The binder, a nanobody, covered a surface of a bacterial DUF3291 domain-containing protein formed by a helical patch and a proline-rich loop near the C-terminus. CDR1 and CDR2 lay mainly against the helices, while CDR3 ran along the loop. All structures and effects on binding described here came from computational prediction, not from laboratory measurement.

Target sequence: MTDYHLAELNIARFRLPMADPVNADFVNALDRVNALADGSEGFVWRLTGDAGNAMDIHAFADPNVAINMSVWRDIDALAAYTYRNPEHLAIMRRRKEWFEKMELSVVLWWVPAGHIPTVAEAIDRLERLRRTGPHAEAFTFSRPFPAPGQEAPEPVLDSCA

Starting binder sequence: QVQLQESGGGLVQPGGSLRLSCTASESKSIPLSMGWYRQISGKERELVARIRVADGDTDYSDSVKGRFTITRDNTKNTVYLQMNSLKRGDTAVYYCNAHVVRSVRAWDIWGQGTQVTVSS

Folding the sequences together gives this model.
Amino acid sequence: MTDYHLAELNIARFRLPMADPVNADFVNALDRVNALADGSEGFVWRLTGDAGNAMDIHAFADPNVAINMSVWRDIDALAAYTYRNPEHLAIMRRRKEWFEKMELSVVLWWVPAGHIPTVAEAIDRLERLRRTGPHAEAFTFSRPFPAPGQEAPEPVLDSCA
Amino acid sequence: QVQLQESGGGLVQPGGSLRLSCTASESKSIPLSMGWYRQISGKERELVARIRVADGDTDYSDSVKGRFTITRDNTKNTVYLQMNSLKRGDTAVYYCNAHVVRSVRAWDIWGQGTQVTVSS
């Protein structure tokens, strides 16, 4: 119970139902994008349904709302996948073709190492983020927080160091 | 640590155009967003345009909407600011900015600044 991992939930709302042909490029990329995450440094776990992805998991009344959830060793591992993986970025840059714009659609939180978060837990963290803004129990990449009982490392700000 | 290399700028007549560029060096710190702020003489630095790295979403100040366009070339870690229909009020030092994350800290990195002068 001394180690923590980072959990991440993201949600998105399809403009048209997932089976609509307009979504084909997104749907056809799912296995490849998931395999990239699975092979990334610091990857721990991702939410899957019967088909090996999360698209058949219905957590909201609106059937067009998709969820995705994963656990990573730390924020650096998740950020490297999210912001530097060129295949992941290529899909994210096309998201407007498939998904509506949504505010506060990503939440991060710490879980004890070995804990597998539930969908209910993740939705609670998203709602807390939306209600109060980023804080130690629900935050974002741009406002990160250290794990419980830990302090942020000293920043490396000197370009000569 | 990310370093920002700026280029572009200079002297232009009102109504003219300029394009600024800014390239982020490779680093363990990961850029979440990049953009430009400007400092008009005697005033505080203000946002001009910003682009999110992950999804390309943009944010503009009201004073430049419709005239300036920010874009990003992911293969080069470079952002561009196309400045059209320039006005004398756009005269300022333009600073490239990157909001970066590493570990559980996020902070801003700044370029050295590029003078843009709009005069008749």

Residues were numbered sequentially along each chain, not by an antibody scheme. Each design was made from the current lead, initially the starting binder.

## Design 1: R105Q

Binder Arg105, in CDR3, hydrogen-bonded to the backbone of target Ala152 and Pro153 and lay against Ala152 and Pro155. The predicted call on R105Q was much worse. The variant could not be placed reliably on the target, suggesting that the shorter, neutral glutamine lacked the necessary reach or charge.

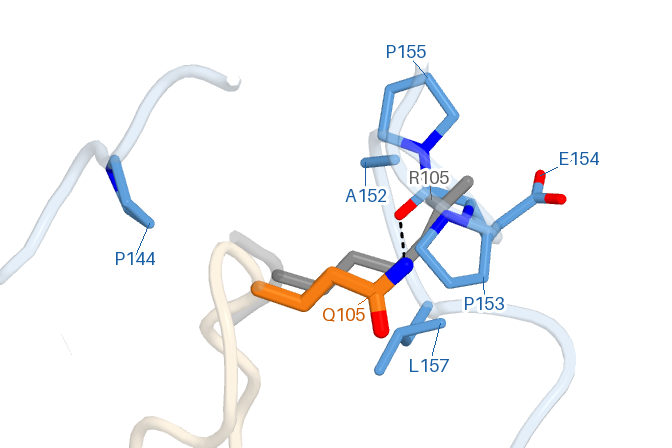
R105Q is shown near target Ala152, Pro153 and Pro155, with the old side chain gray, the new one orange and target residues blue. Each close-up shows one of several predicted models, with close polar atoms joined by dashes; the text follows the consensus of the predictions, so the two can differ.

## Design 2: R105M

R105M offered the same target loop a flexible, nonpolar side chain in place of arginine. With this edit, the binder ranked far below the current lead in predicted binding. No dependable binding mode emerged, perhaps because methionine mimics arginine's aliphatic stem but not its charged, hydrogen-bonding tip.

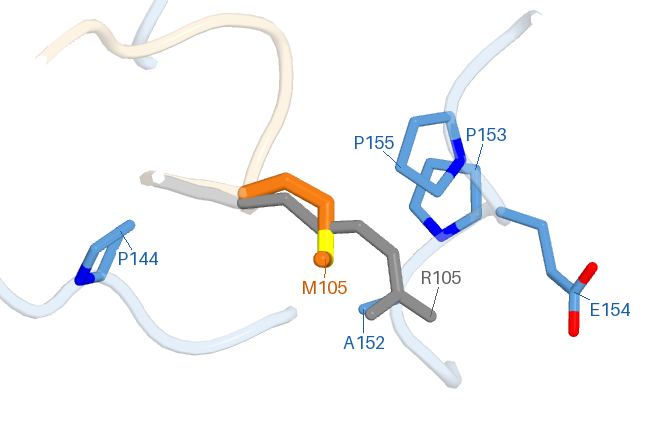
R105M is shown beside target Pro144 and Ala152 to Pro155.

## Design 3: I30L

Binder Ile30, in CDR1, nestled among the target's helical residues Ala79, Ala80, Tyr83 and Arg84. With I30L, the binder was predicted to bind far less tightly. Its position became uncertain. Since the two side chains match in size and hydrophobicity, the site may depend on isoleucine's branching close to the backbone.

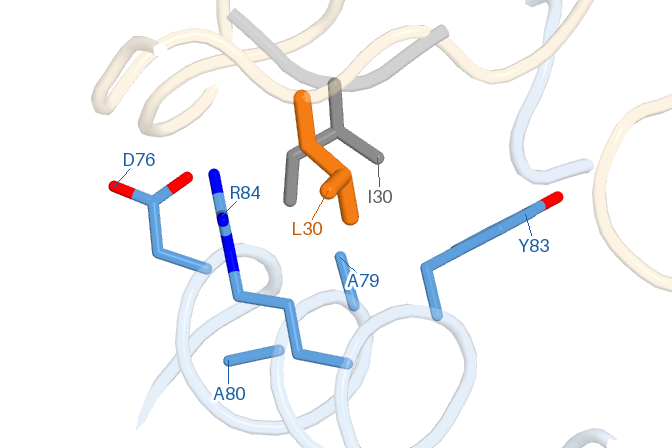
I30L is shown with target Ala79, Ala80, Tyr83 and Arg84.

## Design 4: S103D

Binder Ser103, in CDR3, made a backbone hydrogen bond to target Asp76 and touched Pro153. In a word, the prediction for S103D was worse, and by a wide margin. No reliable complex was obtained, plausibly because the new carboxylate repelled target Asp76.

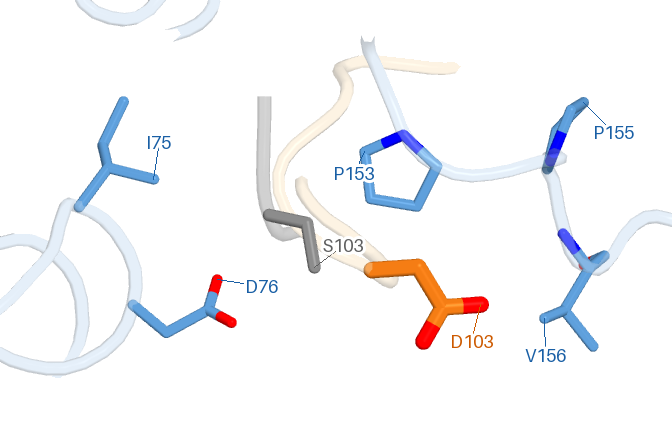
S103D is overlaid on the earlier design's pose, near target Ile75, Asp76 and Pro153.

## Design 5: S103A

S103A removed the hydroxyl from the same serine beside target Asp76 and Pro153. The computed call was no real difference, and the edit was not kept. Ala103 lost the Pro153 contact but retained the backbone bond, which suggested that a small, neutral residue sufficed.

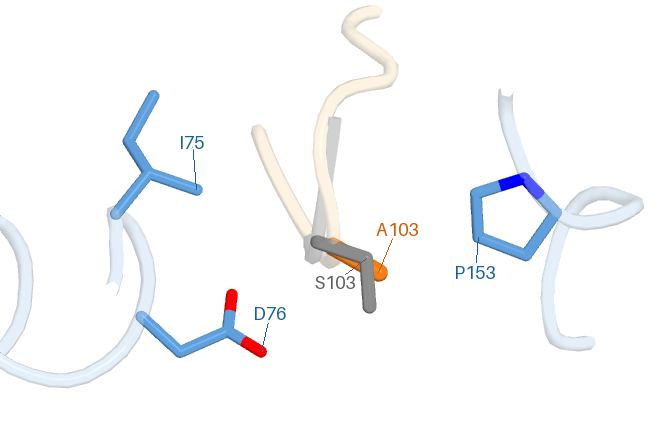
S103A is shown with target Ile75, Asp76 and Pro153.

## Design 6: P31I/D57R/V104K

In CDR1, Pro31 grazed target Tyr83 and Arg84; in CDR2, Asp57 formed a salt bridge with target Lys101; and in CDR3, Val104 rested on target Phe145, Pro146 and Ala152. With P31I/D57R/V104K, predicted binding ranked far below that of the current lead. The binder had no well-defined placement. Arginine facing Lys101 and lysine entering a nonpolar patch were both plausible liabilities, but no edit could be singled out.

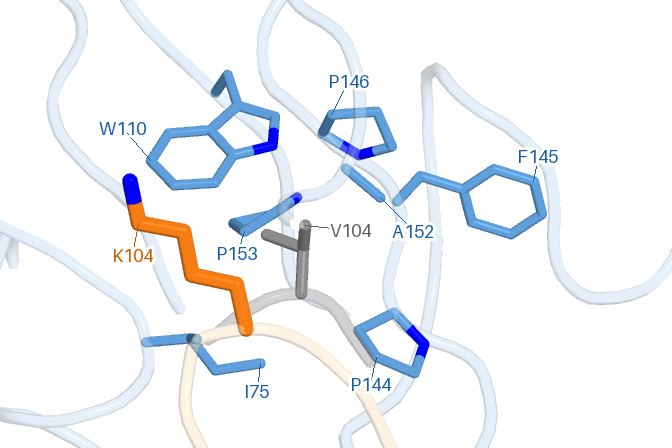
V104K is overlaid on the earlier design's pose, near target Trp110, Phe145 and Pro146.

## Design 7: A54L

Binder Ala54, in CDR2, touched only target Tyr83. With A54L, the binder was predicted to bind much more tightly, and this design became the current lead. Leu54 reached target Thr82 and Met92 as well as Tyr83, probably filling hydrophobic space that a methyl group had left open.

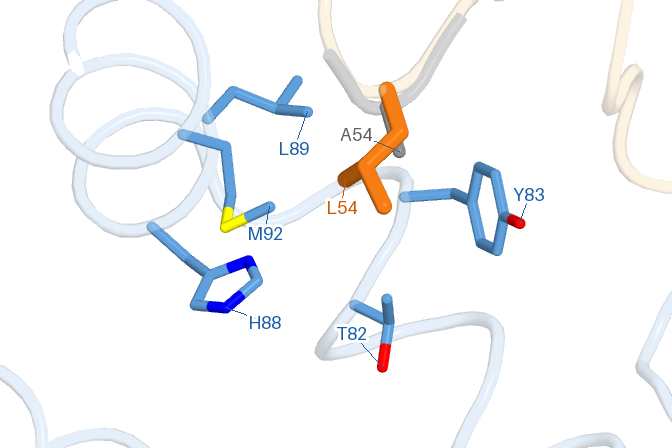
A54L is shown among target Thr82, Tyr83, His88, Leu89 and Met92.

## Design 8: L32V

Binder Leu32, in CDR1, spanned target Tyr83 on the helical patch and Phe141 and Ser142 on the loop. The modelled effect of L32V was, in short, worse. Val32 retained only Tyr83, while binder Ile30 lost target Ala80 and binder Ala106 lost target Ser142. Valine was presumably too short to bridge the two surfaces.

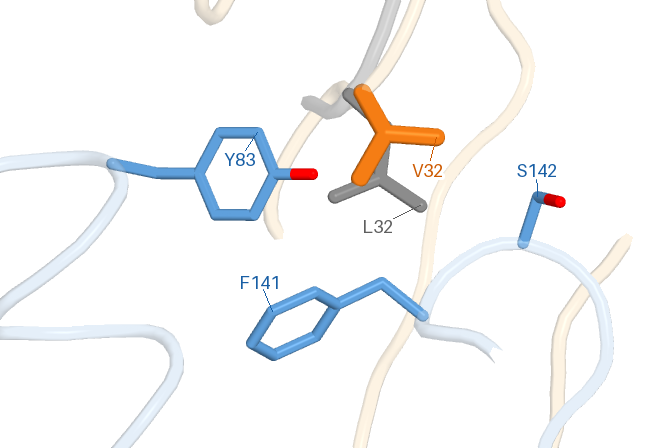
L32V is shown with target Tyr83, Phe141 and Ser142.

## Design 9: R105W

In the current lead, binder Arg105 contacted only target Pro153. The predicted verdict on R105W was much worse. Trp105 nevertheless covered target Ala152 through Pro155 and hydrogen-bonded to the Pro153 backbone, so the contacts did not explain the result. Losing a positive charge near target Glu154 may have mattered.

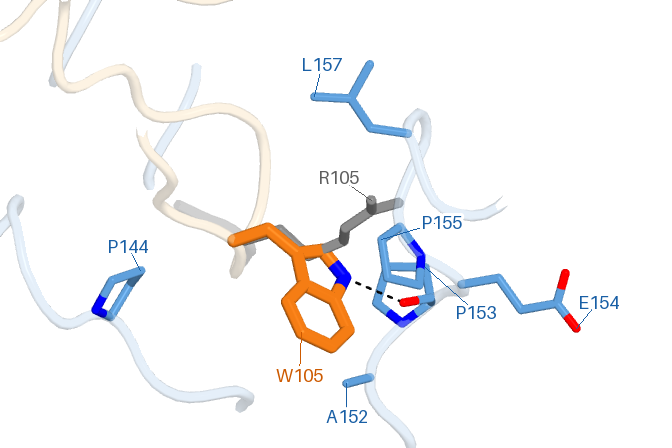
R105W is shown along target Ala152, Pro153, Glu154 and Pro155.

## Design 10: R105I

R105I exchanged the arginine resting on target Pro153 for a branched hydrophobic residue. With it, the binder was expected to rank below the current lead. Ile105 touched target Ala152, Pro153 and Pro155, and binder Gln1 gained a backbone hydrogen bond to target Asp158. All four replacements had removed the charge, so attraction to this acidic stretch was a reasonable inference, although Arg105 showed no salt bridge.

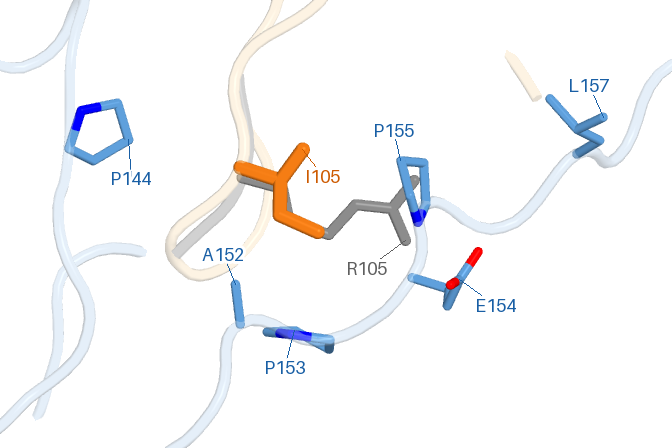
R105I is shown beside target Ala152, Pro153, Glu154 and Pro155.

## Design 11: V104S

Binder Val104 now lay against target Phe145, Pro146 and Pro153. With V104S, the binder was predicted to bind more tightly, and the edit joined A54L in the current lead. Ser104 touched only Pro146, so added packing could not account for the gain. A smaller, polar residue may have let CDR3 settle more comfortably.

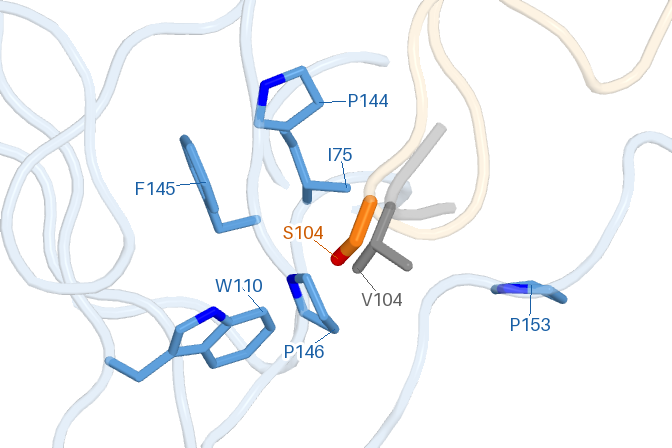
V104S is shown with target Phe145, Pro146 and Pro153.

## Design 12: G56D/H99L/W107Y

Binder Gly56, in CDR2, scarcely met target Arg93. In CDR3, His99 leaned on target Ser142 and hydrogen-bonded to its backbone, while Trp107 had no consistent partner. Summed up, the prediction for G56D/H99L/W107Y was far worse.

Asp56 formed a salt bridge with Arg93, and Tyr107 touched target Ala161. Leu99 stayed against Ser142 without the hydrogen bond, and binder Ser104 lost target Pro146. The missing bond was a possible cause, but the edits were not separated.

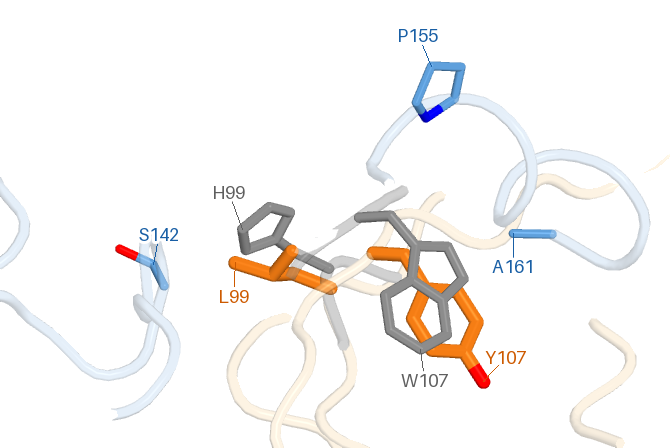
H99L/W107Y is shown with target Ser142, Pro155 and Ala161.

## Design 13: V53Q

Binder Val53, in CDR2, sat against target Tyr83 and made a backbone hydrogen bond to Arg93. The computed call on V53Q was much worse. No trustworthy arrangement was found, and the longer, polar glutamine probably fitted poorly where a compact hydrophobic group had met the tyrosine.

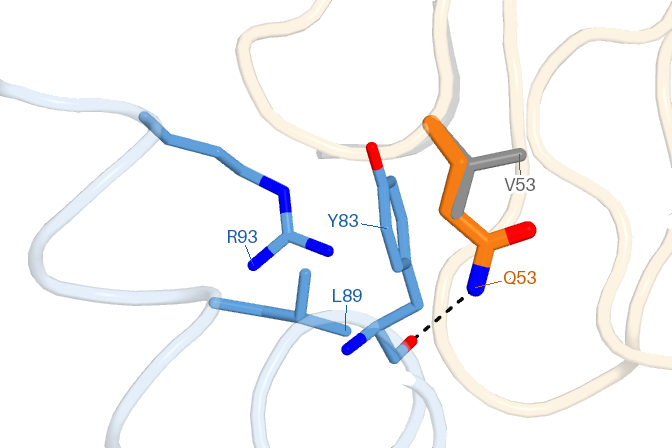
V53Q is shown with target Tyr83, Leu89 and Arg93.

## Design 14: A106S

Binder Ala106, in CDR3, rested on target Pro144. With A106S, predicted binding ranked alongside that of the current lead, which was retained. Ser106 kept that contact and hydrogen-bonded to the backbone of target Ser142, while binder Arg105 gained target Ala152. The new bond may only have repaid the cost of removing water from the hydroxyl.

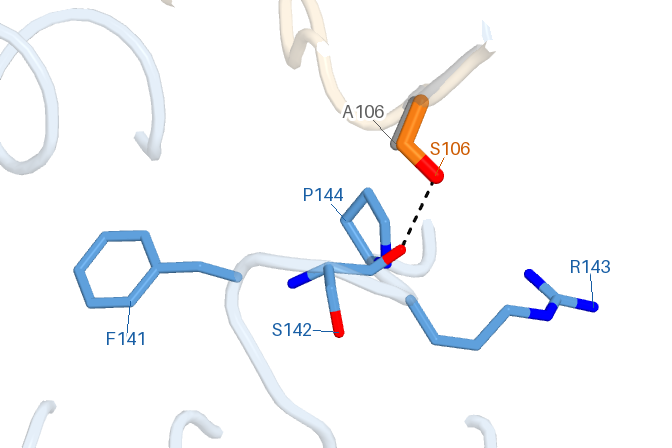
A106S is shown beside target Phe141 to Pro144.

## Design 15: H99Y

H99Y replaced the binder histidine that touched target Ser142 and bonded to its backbone. The binder was predicted to bind about as tightly, and the edit was not carried forward. Tyr99 preserved both interactions, which probably explained the tolerance. Elsewhere, binder Ser104 gained a hydrogen bond to the backbone of target Phe145, binder Arg105 reached target Ala152, and binder Asp55 lost target Arg95.

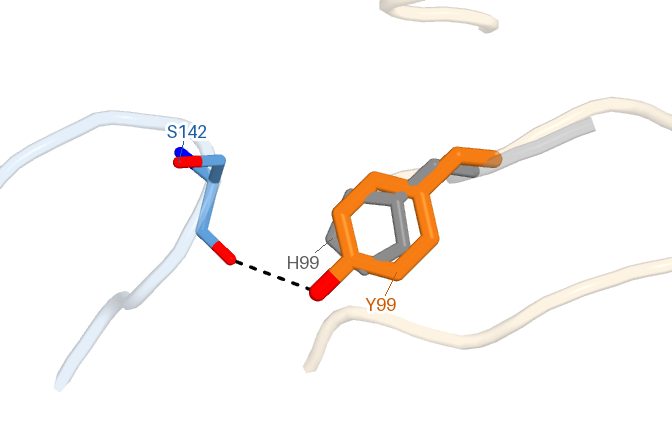
H99Y is shown with target Ser142.

## Design 16: S29A/L54I/G56D

Binder Ser29, in CDR1, made a backbone hydrogen bond to target Arg84. In CDR2, Leu54 contacted target Thr82, Tyr83 and Met92, and Gly56 brushed target Arg93. In a word, the prediction for S29A/L54I/G56D was better, and all three edits were kept.

Ala29 and Ile54 preserved their predecessors' contacts, Asp56 lay against Arg93 and formed a salt bridge with it, and binder Asp55 gained target Met92. The charge pair was an attractive explanation, particularly as binder framework residue Arg72 placed a like charge near Arg93. However, G56D was never tested alone, and the same bridge had formed in the much poorer design 12.

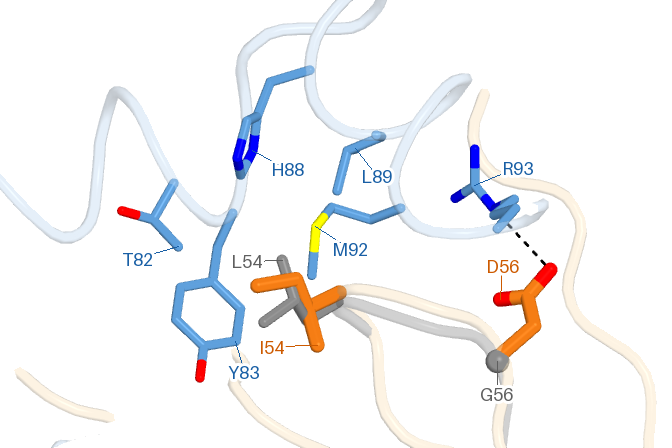
L54I/G56D is shown with target Thr82, Tyr83, Met92 and Arg93.

## The best design and the target's preferences

Design 16 was the best overall. It carried S29A/A54I/G56D/V104S, had a confidently modelled interface and ranked far above the starting binder in predicted binding.

Final binder sequence: QVQLQESGGGLVQPGGSLRLSCTASESKAIPLSMGWYRQISGKERELVARIRVIDDDTDYSDSVKGRFTITRDNTKNTVYLQMNSLKRGDTAVYYCNAHVVRSSRAWDIWGQGTQVTVSS

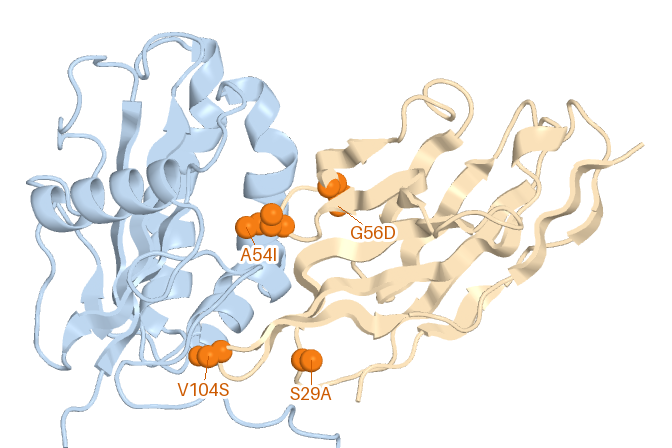
The whole final complex is shown with the target pale blue, the binder pale orange and the side chains that differ from the start as orange spheres.

The predictions favored closely fitted aliphatic side chains around target Tyr83: binder Ile30, Leu32 and Val53, with leucine or isoleucine at 54. Enlarging Ala54 gave the one large gain, whereas altered branching at 30, a shorter chain at 32 and glutamine at 53 were all penalized. Beside this cluster, the best design paired binder Asp56 and Asp57 with target Arg93 and Lys101, although neither pair's contribution was isolated.

In CDR3, the predictions favored arginine at 105 and serine over valine at 104. They accepted serine or alanine at 103 and 106, and a hydrogen-bond donor, histidine or tyrosine, at 99. They argued against placing an acidic residue beside target Asp76, and against trading binder Arg105 for a neutral side chain, even one that touched more of the target.